# Design review: an antibody Fv against a bacterial PC4 domain protein

The starting design is an antibody Fv with a heavy chain (HC) and a light chain (LC), and the predictions find no reliable way to seat it on its target, a bacterial protein containing a transcriptional coactivator p15 (PC4) C-terminal domain. Every structure and binding outcome here is computed, not measured.

Target sequence: MANNKPTETLRDGSLKATIWKNDGEKGPFFSVSLTRIYTDAAGNYHDSDSFSGSELLRIAHLASRAYDRIADLRQAEANRPA

Starting design: VH: QVQLVQSGAEVKKPGSSVKVSCKASGGRFRKLPISWVRQAPGQGLEWMGWINPLIGLTNYAQKFQGRVIITADESSNTAYMELNSLKSEDTAVYYCAKIVFEEDSETDRVFVIGFDIWGQGTMVTVSS VL: DIVLTQTPLSLPVSLGDQASISCRSSQSLVDDDGNIDLHWYLQKPGQSPKLLIYKVSNRFSGVPDRFSGSGSGTDFTLKISRVEAEDLGVYFCSQLDDELGWTFGAGTKLELK

Here is the predicted structure of the unmutated complex.
Amino acid sequence: MANNKPTETLRDGSLKATIWKNDGEKGPFFSVSLTRIYTDAAGNYHDSDSFSGSELLRIAHLASRAYDRIADLRQAEANRPA
Amino acid sequence: QVQLVQSGAEVKKPGSSVKVSCKASGGRFRKLPISWVRQAPGQGLEWMGWINPLIGLTNYAQKFQGRVIITADESSNTAYMELNSLKSEDTAVYYCAKIVFEEDSETDRVFVIGFDIWGQGTMVTVSS
Amino acid sequence: DIVLTQTPLSLPVSLGDQASISCRSSQSLVDDDGNIDLHWYLQKPGQSPKLLIYKVSNRFSGVPDRFSGSGSGTDFTLKISRVEAEDLGVYFCSQLDDELGWTFGAGTKLELK
């Protein structure tokens, strides 16, 4: 299926971890984008890679959740019929 | 169940450094964000900094910036706190503690609620 | 800088008394979402601190219902409806700030008269 679509998104309010399945030279692998959604003065949504102190704790926790989720996704890939 | 076991008491001279260890068991170390908190004899608690072992991200209290280094070694499930340029007022019990989060499944919000599991403490005495 | 001021510093009680401990913040602890990161710990003699109450009024797992927390803005209270011997020790309030991290009150020693 389309490998450039996100496989899954994990959230903590405005913070998100987006999991991607990628086709690599050595087979498929997973990657994660960590971002914060904010709204500008005009009401438009944007992604930022800047985090405050308490957001650092939360984004670090979100990264840990993504790590575990990727482990499950890798197990599911390993169990696919050939 | 997660447990935190710290290294033993130390006696240090002013100007030297100390490195206290905090070994975790009963959980996945990379998922254990660890904070360091100290308590001078007969005094209150003072937060020093934290580390997320998965990504190595640290944050230090302003008072300790430049003197404290917090690290993690995943191969040994151990976090470390090193305090440099020791002074007599650094005499304290040093605790490692696990940061606990509350996840609200209905809103997908996550809240930091404090420290649920503490090590037994390591007495560091700085005297000439 | 956020300063947490606890009163009293020492609270002598008899077993069975109600106890009330105050924690006052130098500035409001209410965040943009209306949450308050004000917590309470008990440190018994010779032991590490233990979390009792988180986010003003929520009892942590295993904490008896004789403990209750309340407050708003800058003024917070921990109450023990009937003091038992196992409740003796030093109580700390703490808060978490985005920039400053955790800070703690100086503690209130709950002790027998």
């Amino acid at each position: 299926m389309a490998n450039n679509k996100p496989t899954e998104t994990l959230r903590d309010g405005s913070l998100k971890a987006t999991i991607w399945k990628n086709d690599g030279e050595k087979g498929p692998f997973f990657s994660v984008s960590l971002t914060r959604i904010y709204t500008d003065a005009a009401g438009n949504y944007h992604d930022s890679d800047s985090f405050s102190g308490s957001e650092l704790l939360r984004i670090a926790h979100l990264a840990s959740r993504a790590y575990d989720r990727i482990a499950d996704l890798r197990q599911a890939e390993a169990n696919r019929p050939a | 169940q997660v447990q935190l076991v710290q290294s033993g008491a130390e006696v240090k001279k002013p100007g030297s450094s100390v490195k206290v260890s905090c070994k975790a068991s009963g959980g996945r170390f990379r998922k254990l964000p660890i904070s360091w908190v100290r308590q001078a004899p007969g005094q209150g608690l003072e937060w020093m900094g934290w580390i997320n072992p998965l990504i190595g991200l640290t944050n230090y209290a302003q008072k300790f910036q430049g003197r404290v280094i917090i690290t993690a070694d995943e191969s040994s499930n151990t976090a470390y706190m090193e305090l440099n340029s020791l002074k007599s007022e650094d005499t304290a019990v040093y605790y490692c503690a696990k940061i606990v989060f509350e996840e609200d499944s209905e809103t997908d919000r996550v809240f930091v609620i404090g420290f649920d599991i503490w090590g037994q403490g390591t007495m560091v005495t700085v005297s000439s | 800088d956020i300063v947490l001021t606890q009163t009293p510093l020492s609270l002598p009680v008899s077993l069975g008394d109600q106890a009330s401990i105050s924690c006052r913040s130098s500035q409001s602890l209410v965040d943009d979402d209306g949450n308050i990161d004000l917590h309470w710990y008990l440190q018994k003699p010779g032991q590490s601190p233990k979390l009792l109450i988180y986010k003003v009024s929520n009892r942590f797992s295993g904490v008896p219902d004789r403990f209750s927390g309340s407050g708003s803005g800058t003024d917070f209270t921990l109450k023990i409806s009937r003091v038992e011997a196992e409740d003796l020790g030093v109580y700390f309030c703490s808060q978490l700030d985005d920039e400053l991290g955790w800070t703690f009150g100086a503690g209130t020693k709950l002790e027998l008269k």

Residues are numbered sequentially along each chain, not by an antibody scheme.

## The HC binding loops

With HC R30G and F101K installed, the binder is predicted to be inferior to the starting design. One swap strips a charged side chain from CDR1, and the other trades a CDR3 aromatic ring for a charge. Neither design settles on the target, so contacts cannot explain the drop.

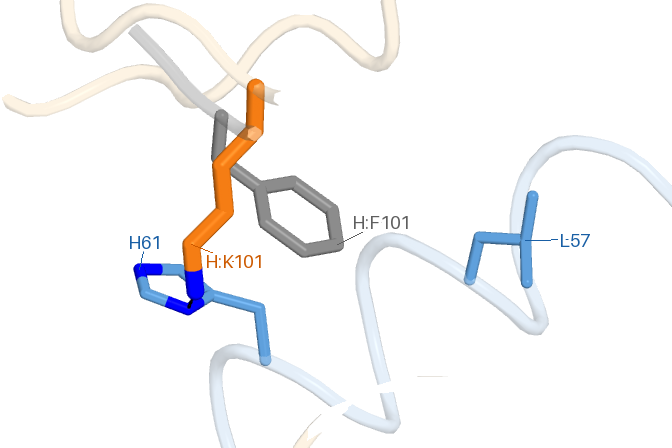
HC F101K is shown near target Leu57 and His61, with the old side chain gray, the new one orange and target residues blue. In every panel, a dashed line is a polar contact in that particular model; the text counts only contacts that most of the models share.

The HC R109I variant comes next, and its predicted binding is weaker than that of the start. A branched hydrocarbon replaces a positive charge in CDR3, but there is no trustworthy placement from which to read a cause.

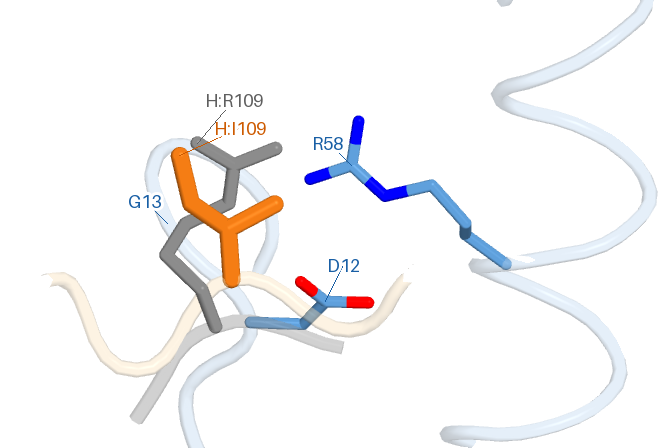
HC R109I is shown with target Asp12, Gly13 and Arg58.

Consider HC R109E, which also worsens predicted binding. Reversing the charge leaves the placement unresolved and the loss unexplained.

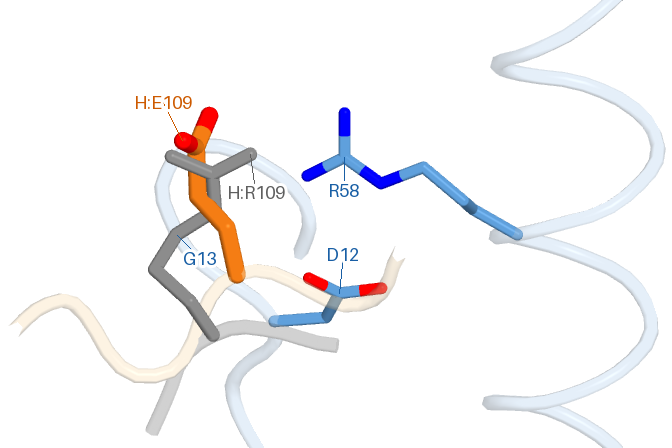
HC R109E is shown with target Asp12, Gly13 and Arg58.

With HC W50N, N52D and F101L in place, the binder roughly matches the start in the predictions. Two aromatic side chains go and an acid arrives, but a tie between unseated designs says little about these positions. The start remains the current lead.

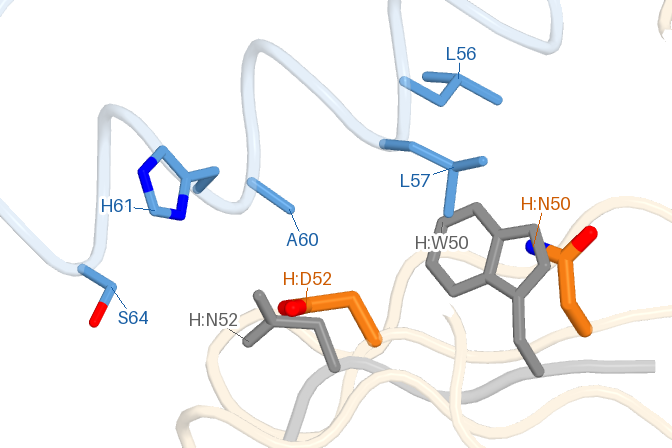
HC N52D and W50N are shown with target Leu56, Leu57, Ala60, His61 and Ser64.

Carrying HC P33I, the binder is predicted to bind far better than the current lead. The Fv now has a defined placement, with HC Ile33 of CDR1 resting against Leu57, Ala60 and His61 on one face of a target helix. Isoleucine plausibly covers this largely nonpolar patch better than proline's compact ring, and it may also free the loop backbone. This variant becomes the current lead.

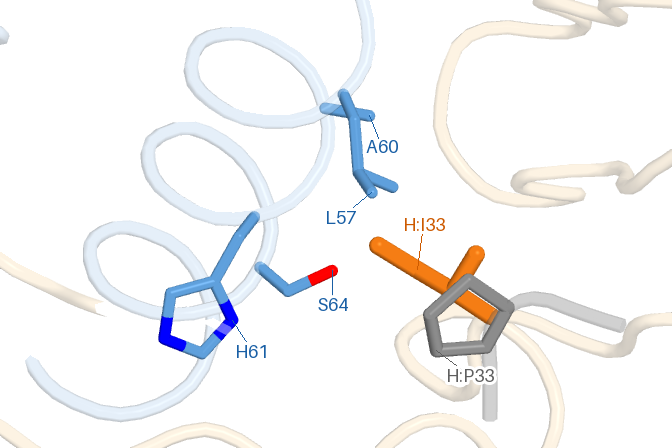
HC P33I is shown with target Leu57, Ala60, His61 and Ser64.

## The target helix and the turn at target Asp12

The combined effect of HC I55L, E103D and V110S is improved predicted binding. HC Leu55 keeps the contact with target Ala63 and adds target Leu34. HC Asp103 hydrogen-bonds to target His61, where the longer glutamate formed a salt bridge with target Arg65. HC Ser110 keeps valine's backbone hydrogen bond to target Asp12 and replaces its packing there with another hydrogen bond, as suits a hydroxyl beside an acid. Meanwhile, HC Asn52 loses its hydrogen bonds to target Ser64 and the target Ala60 backbone. No single swap can take the credit, and all three pass into the current lead.

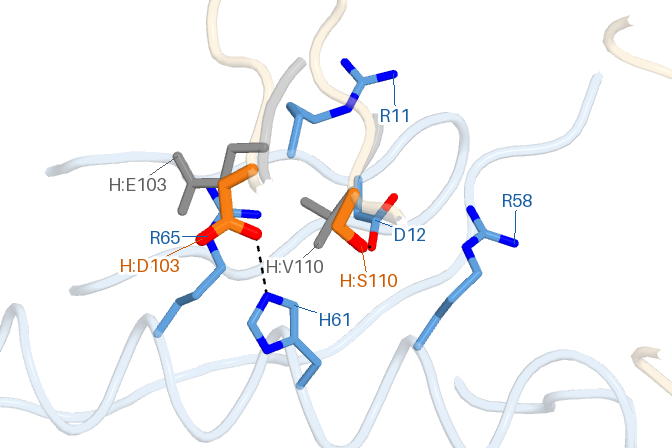
HC V110S and E103D are shown with target Arg11, Asp12, Arg58, His61 and Arg65.

With HC L55I and LC L96F installed, the design is predicted to be a superior binder. LC Phe96 in CDR3 lies against target Leu57, which the smaller leucine only grazed. Restoring HC Ile55 gives up target Leu34 but keeps target Ala63. Both HC Asn52 hydrogen bonds return, while HC Ser110 loses its extra bond to target Asp12. Fuller cover of target Leu57 and the recovered bonds could each contribute, but the swaps are not tested separately. This variant becomes the current lead.

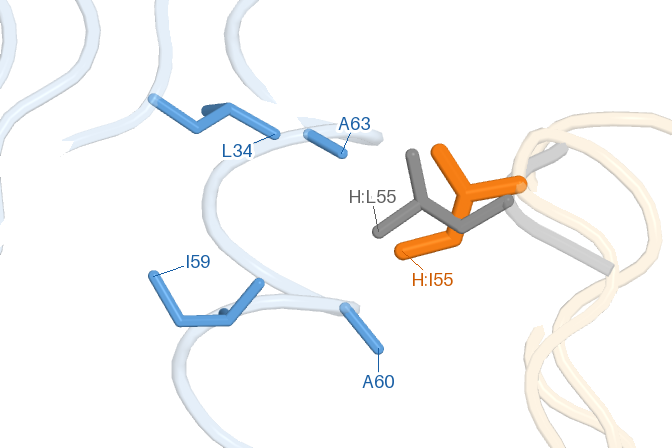
HC L55I is shown with target Leu34, Ile59, Ala60 and Ala63.

## The patch around target Leu57 and Ala60

For the variant with HC I99L and V112P, computed binding is on par with the current lead. Both CDR3 positions go from brushing target Leu57 to sitting firmly against it, and LC Trp102 joins them, while HC Asn52 loses its bond to the target Ala60 backbone. The changes may offset each other, or that leucine may already be covered well enough. Neither swap is kept.

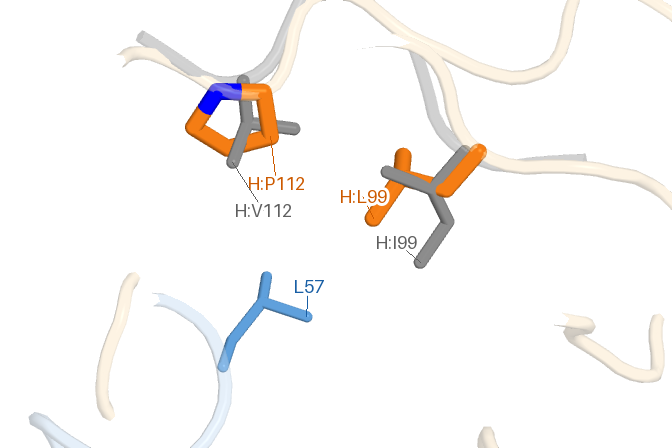
HC V112P and I99L are shown with target Leu57.

Consider HC I33N, W50M and D108T, which together weaken predicted binding. Polar HC Asn33 only skims target Ala60, His61 and Ser64. HC Met50 in CDR2 reaches just target Leu57, whereas tryptophan spans target Leu56, Leu57 and Ala60. HC Thr108 preserves the aspartate's contacts with target Arg11 and Gly13, so thinner packing on the helix is the likelier cause.

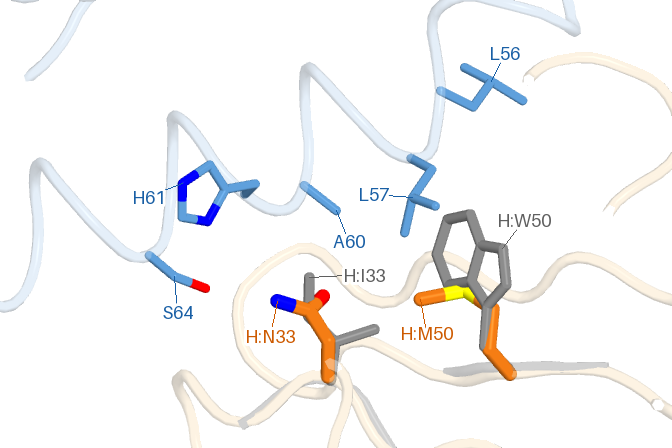
HC I33N and W50M are shown with target Leu56, Leu57, Ala60, His61 and Ser64.

With HC I33P in place, the binder is expected to underperform the current lead. Proline makes no lasting contact with the target, and the damage spreads along CDR1: HC Arg28 loses its salt bridge to target Asp68, and HC Arg30 leaves target Tyr67. This lone reversion suggests that HC Ile33 both grips the helix and helps position its own loop.

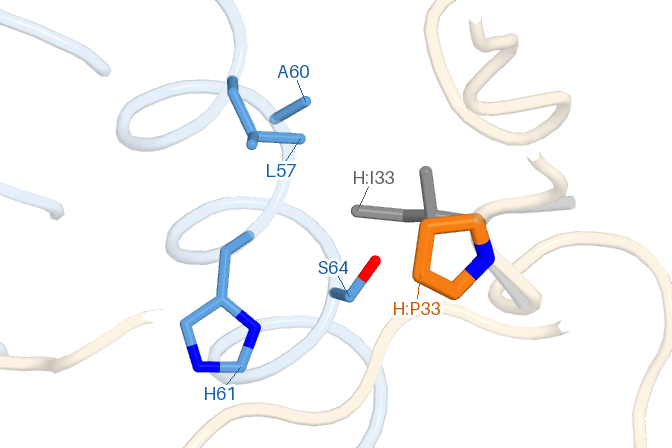
HC I33P is shown with target Leu57, Ala60, His61 and Ser64.

## HC CDR3 and its neighboring loops

Carrying HC D103W, HC R109L and LC W102Y, the binder is predicted to bind far worse than the current lead. In the lead, HC Asp103 both hydrogen-bonds to target His61 and forms a salt bridge with target Arg65. Tryptophan gives up both and leans on target Asp12. HC Leu109 loosens the contact with target Gly13, while LC position 102 stays marginal to target Leu57. HC Asp108 also leaves target Arg11, and new contacts from HC Ser110 and Val112 do not compensate. The lost polar pairing at HC position 103 is a plausible cause, though it is not isolated.

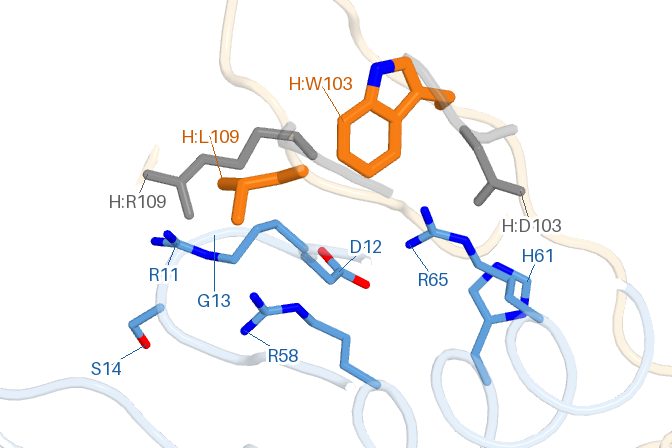
HC D103W and R109L are shown with target Arg11, Asp12, Gly13, Ser14, Arg58, His61 and Arg65.

The effect of HC W50R and D108T is sharply reduced predicted binding. HC Arg50 keeps target Leu57 but loses target Leu56 and Ala60. HC Ile33 comes away from target Ala60 and His61, and HC Lys31 loses its backbone bond to target Ser64, although some packing is gained elsewhere. HC Thr108 still meets target Arg11 and Gly13. The likely trouble is a flexible, charged side chain replacing a broad ring over nonpolar surface.

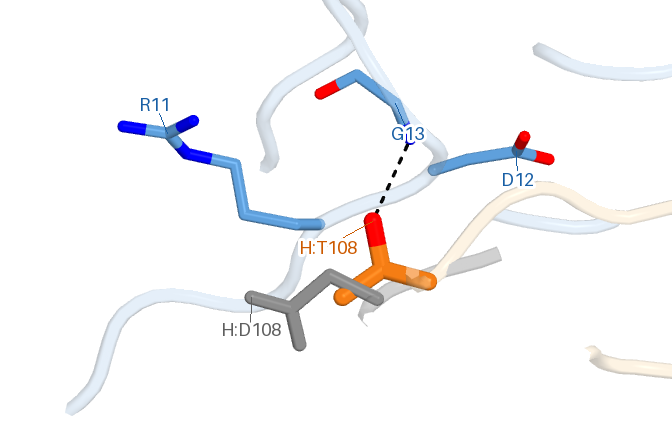
HC D108T is shown with target Arg11, Asp12 and Gly13.

With HC G56S, R109E and S110T installed, the design is modelled as about equivalent to the current lead. HC position 56 has no stable contact either way, and HC Glu109 gives up target Gly13 and merely grazes target Asp12. HC Thr110 retains the backbone bonds to target Asp12 and Arg58, exchanging a hydrogen bond to target Arg65 for packing against target His61. This stretch may depend more on its backbone than on its side chains. The lead is unchanged.

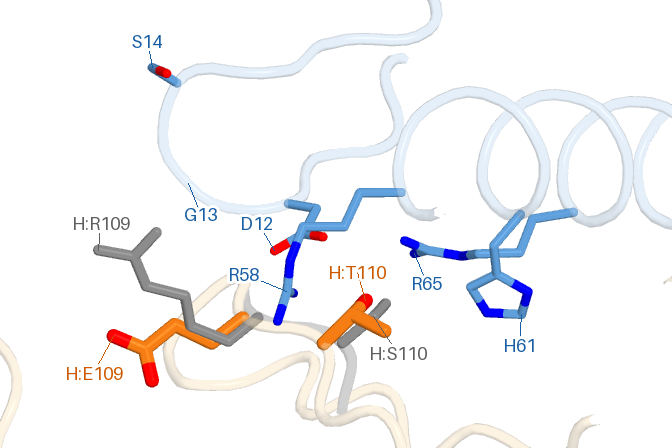
HC S110T and R109E are shown with target Asp12, Gly13, Ser14, Arg58, His61 and Arg65.

## Along the helix from target Leu56 to Asp68

For the variant with HC I33L, L57W and F101Y, predicted binding is far weaker than that of the current lead. HC Leu33 holds only target Ala60. HC Trp57 adds target Ile59 to its contact with target Leu56, and HC Tyr101 keeps target Leu57 and His61 while adding a bond to the former's backbone. However, HC Trp50 and Asn52 each lose a contact with target Ala60, and HC Lys31 leaves target Tyr67. Altered branching, added bulk or both may shift the Fv on the helix.

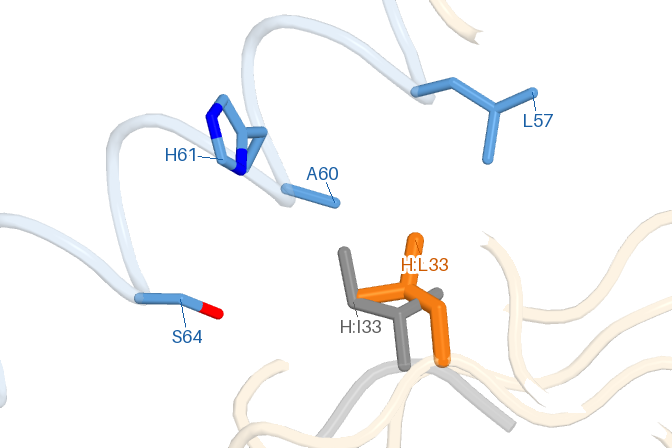
HC I33L is shown with target Leu57, Ala60, His61 and Ser64.

Consider HC K31T, R109L and S110T, which leave predicted binding about where it is. HC Thr31 loses the salt bridge to target Asp68 but keeps its backbone bond to target Ser64 and its packing against target Ser64 and Tyr67. HC Leu109 makes only glancing contact, and HC Thr110 keeps its backbone bonds while losing target Arg65. The lost interactions may be minor, or balanced by new packing from HC Asp103 and Val112. These swaps are not kept.

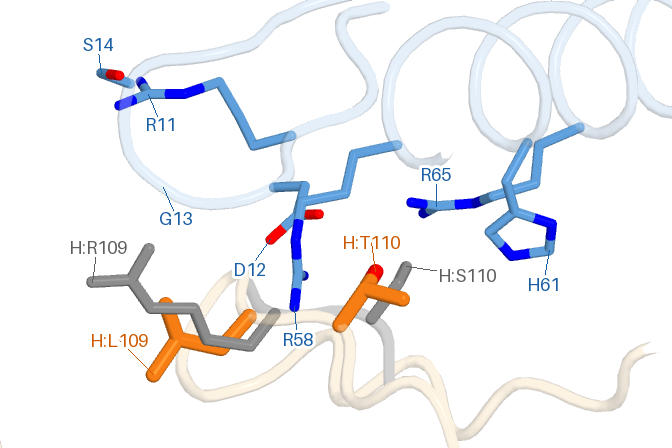
HC S110T and R109L are shown with target Arg11, Asp12, Gly13, Ser14, Arg58, His61 and Arg65.

## The whole interface

The best design carries HC P33I, E103D and V110S with LC L96F. It has a confidently modelled interface and is predicted to bind far better than the start.

Final design: VH: QVQLVQSGAEVKKPGSSVKVSCKASGGRFRKLIISWVRQAPGQGLEWMGWINPLIGLTNYAQKFQGRVIITADESSNTAYMELNSLKSEDTAVYYCAKIVFEDDSETDRSFVIGFDIWGQGTMVTVSS VL: DIVLTQTPLSLPVSLGDQASISCRSSQSLVDDDGNIDLHWYLQKPGQSPKLLIYKVSNRFSGVPDRFSGSGSGTDFTLKISRVEAEDLGVYFCSQFDDELGWTFGAGTKLELK

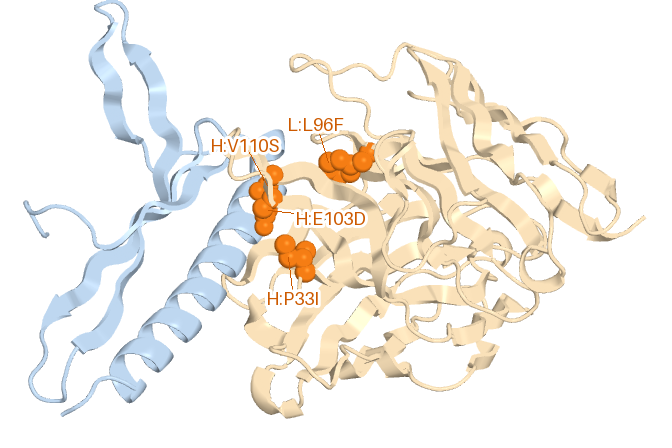
The final complex is shown with the target pale blue, the binder pale orange and side chains that differ from the start as orange spheres.

The predictions favor closely fitted nonpolar cover of target Leu56, Leu57, Ala60 and His61. Isoleucine at HC position 33 has the clearest support, from single swaps in both directions. Aromatic HC Trp50, HC Phe101 and LC Phe96 complete the patch, though their evidence comes from combined swaps.

Around this core, the models favor compact polar side chains: HC Asn52 at target Ala60 and Ser64, HC Asp103 at target His61 and Arg65, and serine or threonine at HC position 110 beside target Asp12. Salt bridges join HC Arg28 to target Asp68 and LC Asp98 to target Arg58, though neither binder residue is varied. HC positions 31, 56 and 109 appear tolerant once the Fv is seated.

The predictions argue against proline at HC position 33. They also disfavor combinations that put asparagine or leucine there, methionine or arginine at HC position 50, or tryptophan at HC position 103. Extra contacts are not expected to pay if they loosen the fit around target Ala60.